Q: Which surface does this nanobody cover on its target, an 8-oxo-dGTP diphosphatase from the Terrabacteria group?
Target: MTEENYAPGQVDVVGAVILANGRVLAARRGASMSLAGYWEFPGGKIELDEDPQAALRREVLEELGCEIEVGPRIETTRHEYSFGTVMFTSFWATIDDGEPIASEHSELRWCTPNELSDLRWAPADLPTVERVRTLLETNST
Starting nanobody: QVQLVESGGGLVQVGGSLRLSCVVSGSVSNLPQVGWYRQAPGKRREMVADILAEEWTKYAGSVKGRFTISRDNAKKTSYLQMNNVKPEDTGVYYCRLYYLGEYWGQGTQVTVSS

A: It covers a patch of strands around the target's P72 and W92, the helix bearing L135 and L136, and the tail beyond. Numbering runs sequentially along each chain, without an antibody scheme. All structures and outcomes here are computed rather than measured, with each substitution's effect inferred from the predicted interface.

Q: What happens with S29L in the binder's CDR1 and L52S in its CDR2?

A: The modelled interaction gets much weaker, with no reliable placement of the binder. S29 hydrogen-bonds to the target's T138 and S140, while L52 grazes its L19 and T94. Losing either the hydroxyl or the hydrophobic side chain could be responsible.

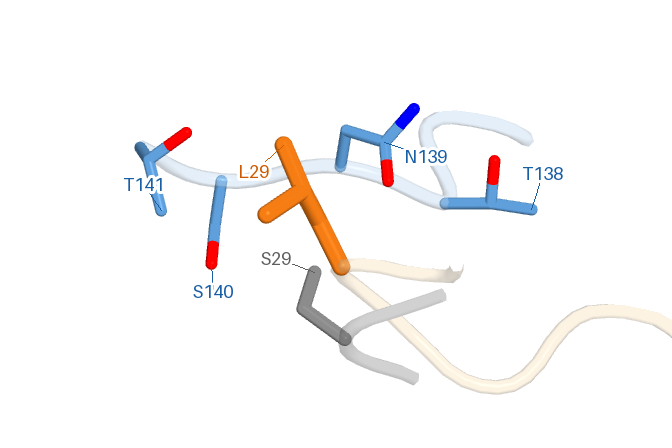
S29L overlaid on the earlier pose, with the old side chain gray, the new one orange, and target residues T138 to T141 blue. Throughout, dashed lines are the polar contacts of just the one model drawn; the text counts only contacts that most of the models share.

Q: And R96V with G101R, both in CDR3?

A: This candidate is expected to reduce affinity sharply and has no dependable pose. Both original residues only brush the target's N21, so their contacts do not explain so large a loss.

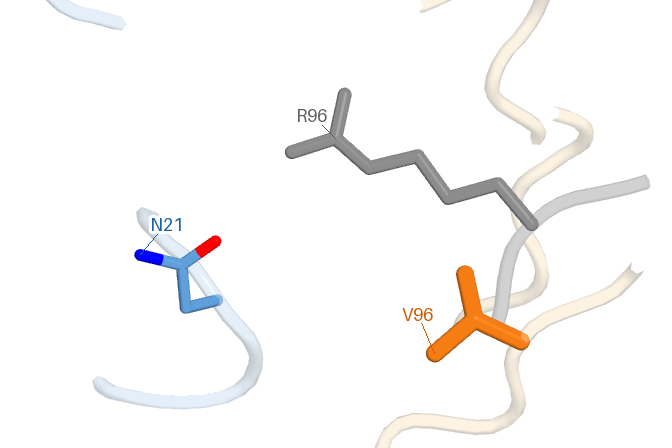
R96V beside the target's N21.

Q: What about A53P and E55D in CDR2, with Y98I in CDR3?

A: The modelled interaction gets stronger, and all three enter the running best. P53 keeps alanine's contact with the target's W92 and adds L19, plausibly because its compact ring suits that hydrophobic spot. I98 rests against the target's N21, whereas tyrosine only skimmed G22. D55 gives up a faint touch on the target's P72. No single substitution can take the credit.

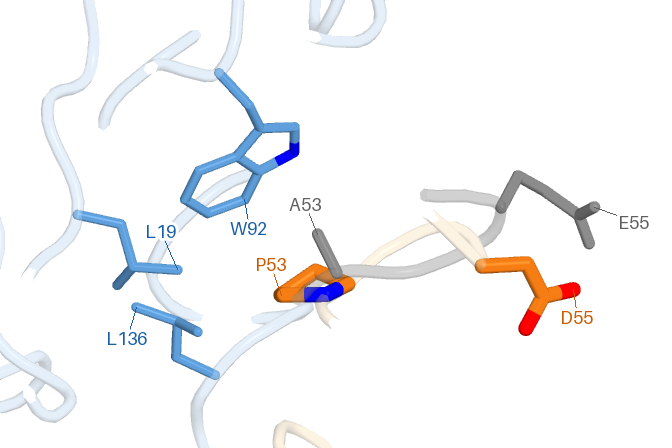
A53P and E55D, with target residues L19, W92 and L136.

Q: How does L52D fare together with Y99F in CDR3?

A: Predicted affinity falls steeply, and no convincing pose emerges. In the running best, L52 lies against the target's L19 and Y99 against its T138. A charge beside L19 is probably costly, though the loss of tyrosine's hydroxyl may contribute.

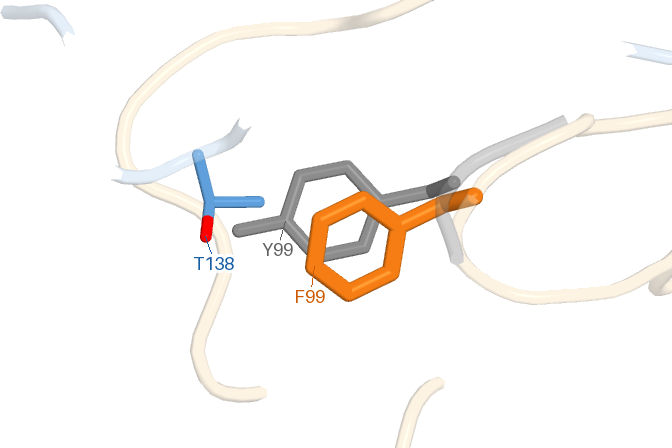
Y99F overlaid on the earlier pose, near the target's T138.

Q: What comes of combining Q33L in CDR1, E54F in CDR2 and Y99T?

A: The modelled interaction stays about the same, as does the running best. L33 makes firmer contact with the target's L19, and T99 adds a hydrogen bond to its T138. F54 trades a salt bridge with the target's R131 for contact with P72 and W92, while keeping L135. Gains and losses may cancel.

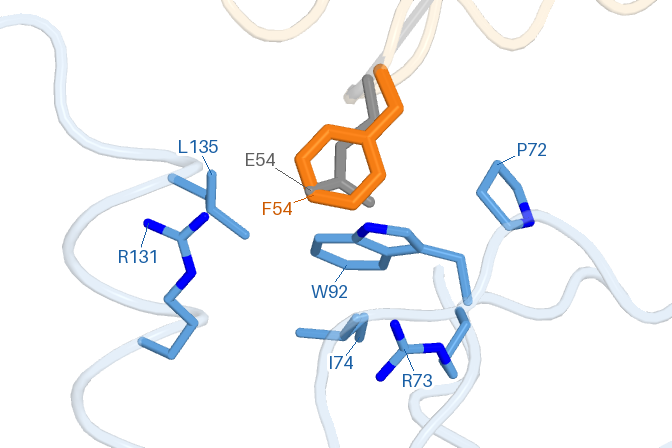
E54F among the target's P72, W92, R131 and L135.

Q: What does S29F do by itself?

A: Expected affinity hardly moves, so it is not kept. Serine here only grazes the target's T138, and phenylalanine lies just as loosely along T138 to S140. This position apparently tolerates bulk, which points toward L52S as the likelier cause of the earlier loss with S29L.

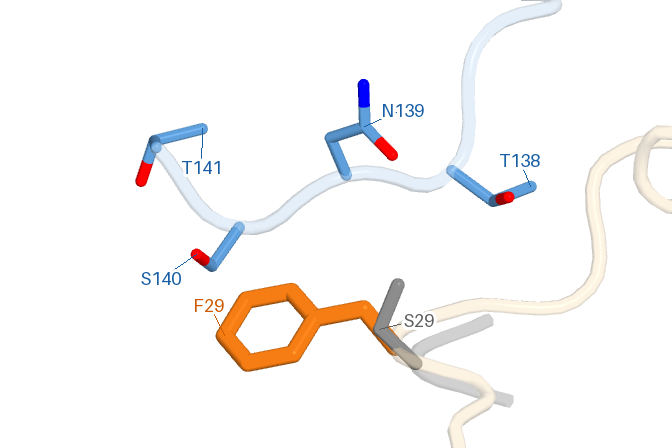
S29F alongside target residues T138 to T141.

Q: And P53F alone?

A: It weakens the modelled interaction and is dropped. The phenyl ring keeps proline's contacts with the target's L19 and W92 and also reaches L135 and L136, but the binder's E54 loses contact with L135. The larger ring may crowd its neighbour, or the loop may miss proline's rigidity.

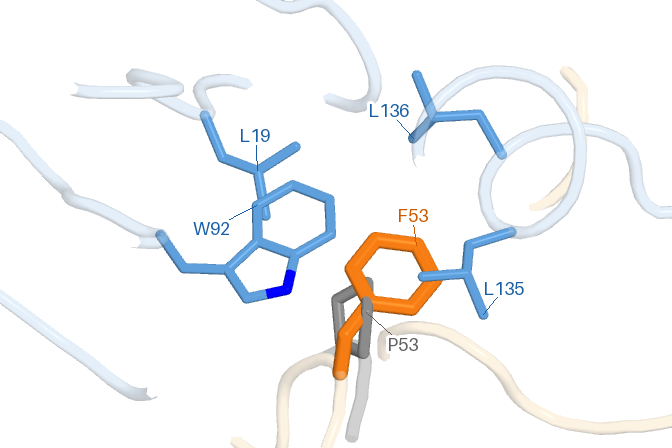
P53F with the target's L19, W92, L135 and L136.

Q: What is the effect of L31I in CDR1 plus Y99V?

A: The pair is expected to enhance affinity and joins the running best. Neither residue at 31 touches the target consistently, and V99 meets the target's T138 as tyrosine did. The gains lie elsewhere: the binder's S29 forms a backbone hydrogen bond with T138, and its P32 and L100 contact the target's L136 and T112, respectively. The binder's R96 loses a hydrogen bond to the target's N21. The loops may settle better, through either substitution or both.

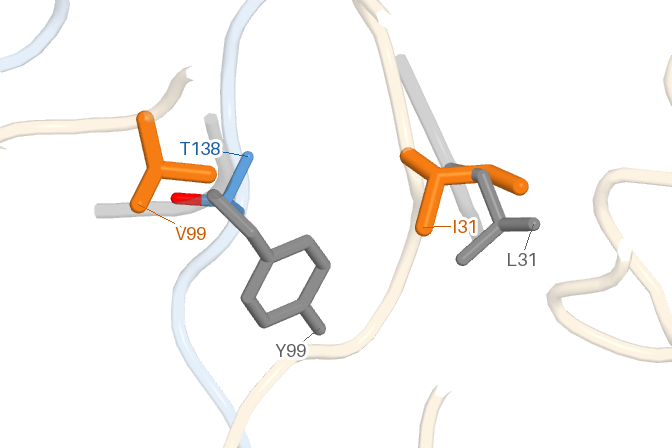
Y99V and L31I, with the target's T138.

Q: How about E54M?

A: The modelled interaction strengthens, and methionine is carried forward. Glutamate touches the target's P72 and W92 and forms a salt bridge with R131. Methionine gives up that bridge and lies between P72 and L135, while the binder's R96 regains its hydrogen bond to the target's N21. A flexible nonpolar chain seems to suit this largely hydrophobic patch better than a charge.

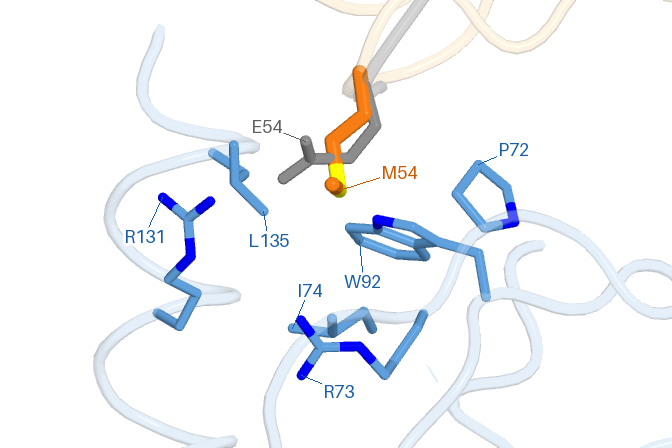
E54M amid the target's P72, I74, W92, R131 and L135.

Q: What does S27R in CDR1 do?

A: It leaves predicted affinity essentially unchanged and is not retained. Serine brushes the target's N139, and arginine merely brushes S140 and T141. At the very end of the target's chain, the charge appears to find no firm partner.

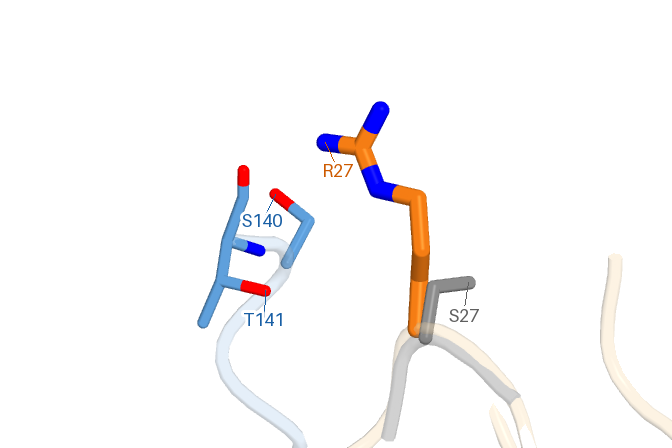
S27R near the target's S140 and T141.

Q: What follows from S29D, P53K and M54Y together?

A: A large drop in affinity is predicted, with no trustworthy pose. In the running best, S29 hydrogen-bonds to the backbone of the target's T138, P53 sits against its L19 and W92, and M54 against its P72 and L135. Lysine in that hydrophobic spot is a plausible cause, but the other substitutions may share the blame.

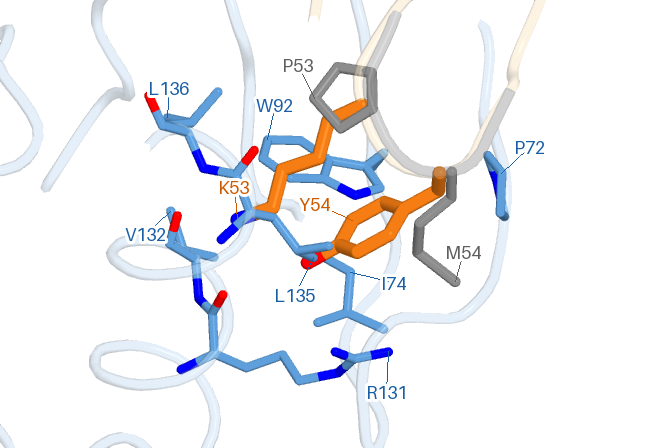
M54Y and P53K overlaid on the earlier pose, with target residues including P72, W92, L135 and L136.

Q: And Q33E with L100G in CDR3?

A: The modelled interaction gets stronger, making this candidate the running best. Glutamine lies against the target's L19 and L136, whereas glutamate contacts N21 and hydrogen-bonds to the backbone of N21 and G22. A carboxylate is well suited to accepting bonds from a loop's backbone amides. G100 gives up leucine's contact with the target's T112. The new bonds may explain the gain, though glycine's flexibility could also help.

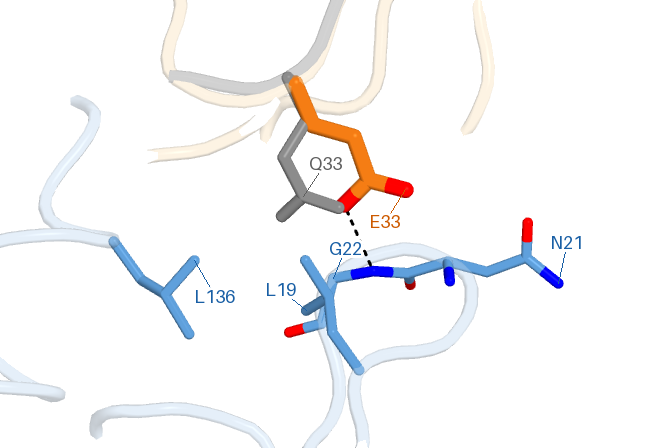
Q33E with the target's L19, N21, G22 and L136.

Q: How do L52F and M54L compare with that?

A: They are expected to reduce affinity, so neither is kept. F52 adds the target's T94 to leucine's contact with L19, but the binder's P53 exchanges L19 for the target's L136. L54 keeps methionine's contacts with the target's P72, W92 and L135 but misses I74. Crowding at 52 or shorter reach at 54 could account for the loss.

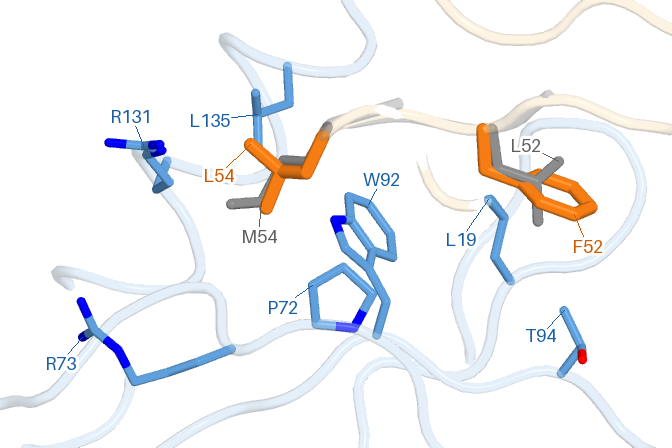
M54L and L52F, with target residues including L19, P72, W92, T94 and L135.

Q: What about W56F in CDR2 with I98L?

A: The modelled interaction gets weaker, and the running best stands. W56 spreads across the target's strands at E69 to P72 and W92 to T94, and phenylalanine covers the same area except V70. L98 touches the target's N21 as isoleucine does. Some contacts appear elsewhere, but the binder's N30 loses its hydrogen bond to the backbone of the target's E137. The broader indole may fit better, although I98L could matter too.

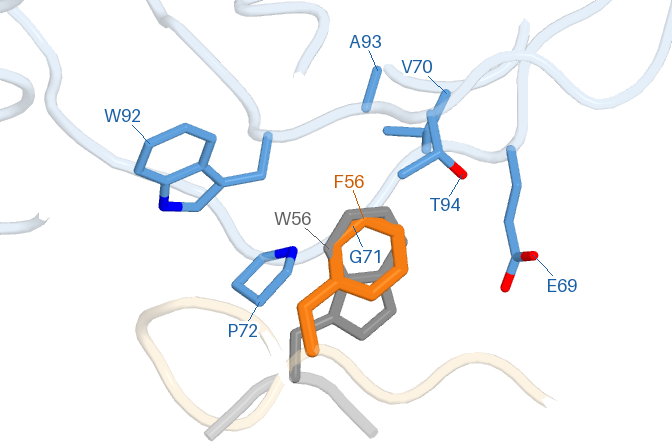
W56F over target residues E69 to P72 and W92 to T94.

Q: What happens with N30G in CDR1?

A: Expected affinity declines, so asparagine stays. N30 hydrogen-bonds to the backbone of the target's E137 and T138, while glycine only grazes them. The binder's V99 also loses contact with T138. Asparagine probably helps hold the target's tail against the binder.

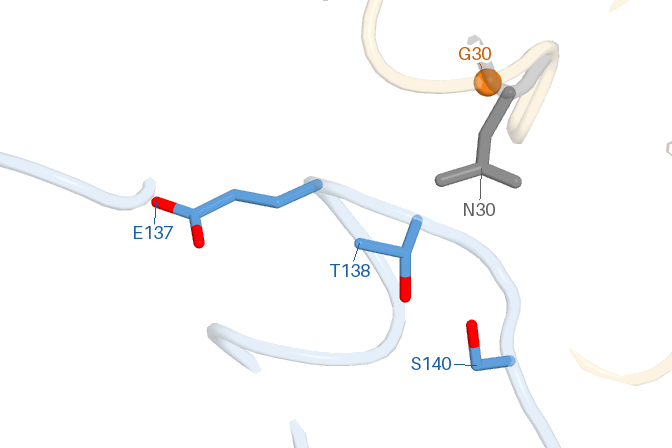
N30G beside the target's E137, T138 and S140.

Q: And V28Y in CDR1 with P53Y?

A: The modelled interaction becomes far weaker, and both are discarded. Y28 loses valine's slight contact with the target's T138. Y53 extends beyond the target's L19 and W92 to L135 and L136, while the binder's P32, M54 and I98 lose their contacts with the target's L136, L135 and N21, respectively. The echo of P53F suggests crowding, though V28Y may add to it.

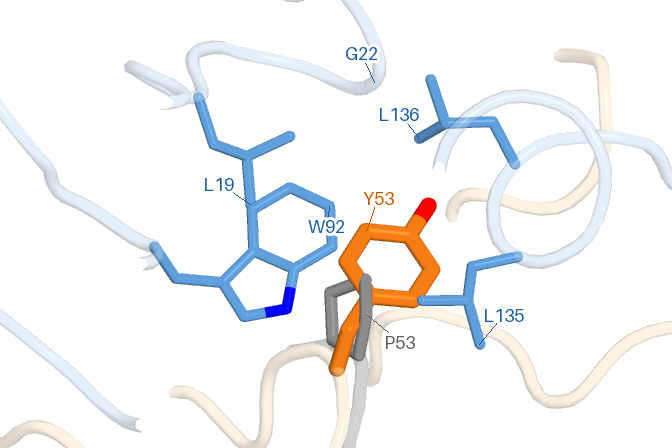
P53Y among the target's L19, G22, W92, L135 and L136.

Q: What is the outcome of E33N with P53W?

A: They are expected to reduce affinity greatly, and the binder has no credible placement. Asparagine may be too short for glutamate's bonds to the backbone of the target's N21 and G22. Tryptophan may be too large for proline's place against the target's L19 and W92. Their effects cannot be separated.

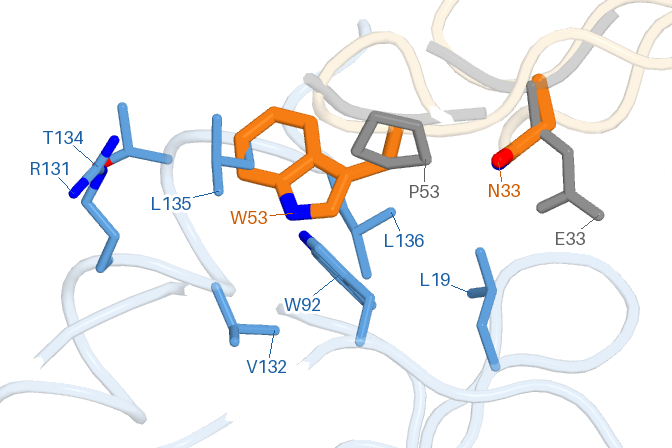
P53W and E33N overlaid on the earlier pose, with target residues including L19, W92, L135 and L136.

Q: Which design is best overall?

A: It is the candidate that adds Q33E and L100G to L31I, A53P, E54M, E55D, Y98I and Y99V. Its modelled interaction is much stronger than the starting nanobody's, and its interface is predicted with confidence.
Final nanobody: QVQLVESGGGLVQVGGSLRLSCVVSGSVSNIPEVGWYRQAPGKRREMVADILPMDWTKYAGSVKGRFTISRDNAKKTSYLQMNNVKPEDTGVYYCRLIVGGEYWGQGTQVTVSS

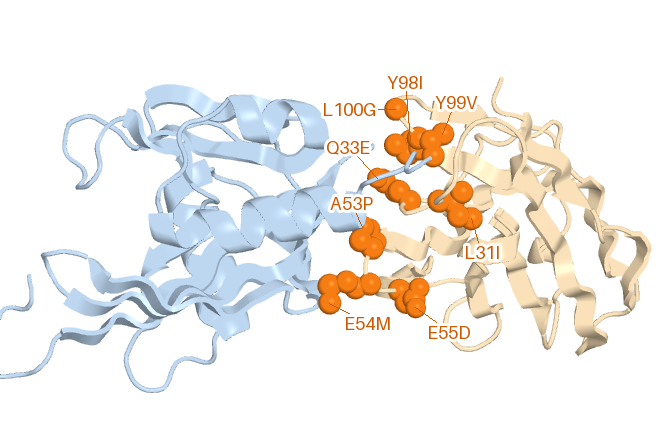
The final complex, with the target pale blue, the binder pale orange, and side chains that differ from the start as orange spheres.

Q: What does this target want from a binder?

A: The predictions favor a closely fitted hydrophobic CDR2. That means leucine at 52 against the target's L19, compact proline at 53 between L19 and W92, flexible methionine at 54 reaching P72, I74, W92 and L135, and broad tryptophan at 56 across the strands. Beside them, the binder's K58 pairs with the target's E69.

Around that core, they favor hydrogen bonds to the target's backbone, from asparagine at 30 to E137 and T138, and from glutamate at 33 to N21 and G22. The binder's P32 and V99 provide small nonpolar surfaces against the target's T138, while its R96 and I98 meet the target's N21. Binder positions 27 and 29 appear more forgiving.

The predictions argue against an aromatic ring at 53 and glycine at 30. Less certainly, since these come only in combinations, they also disfavor polar residues at 52, lysine at 53 and a smaller ring at 56. A side chain that touches more of this target can still lower predicted affinity, apparently by displacing its neighbours.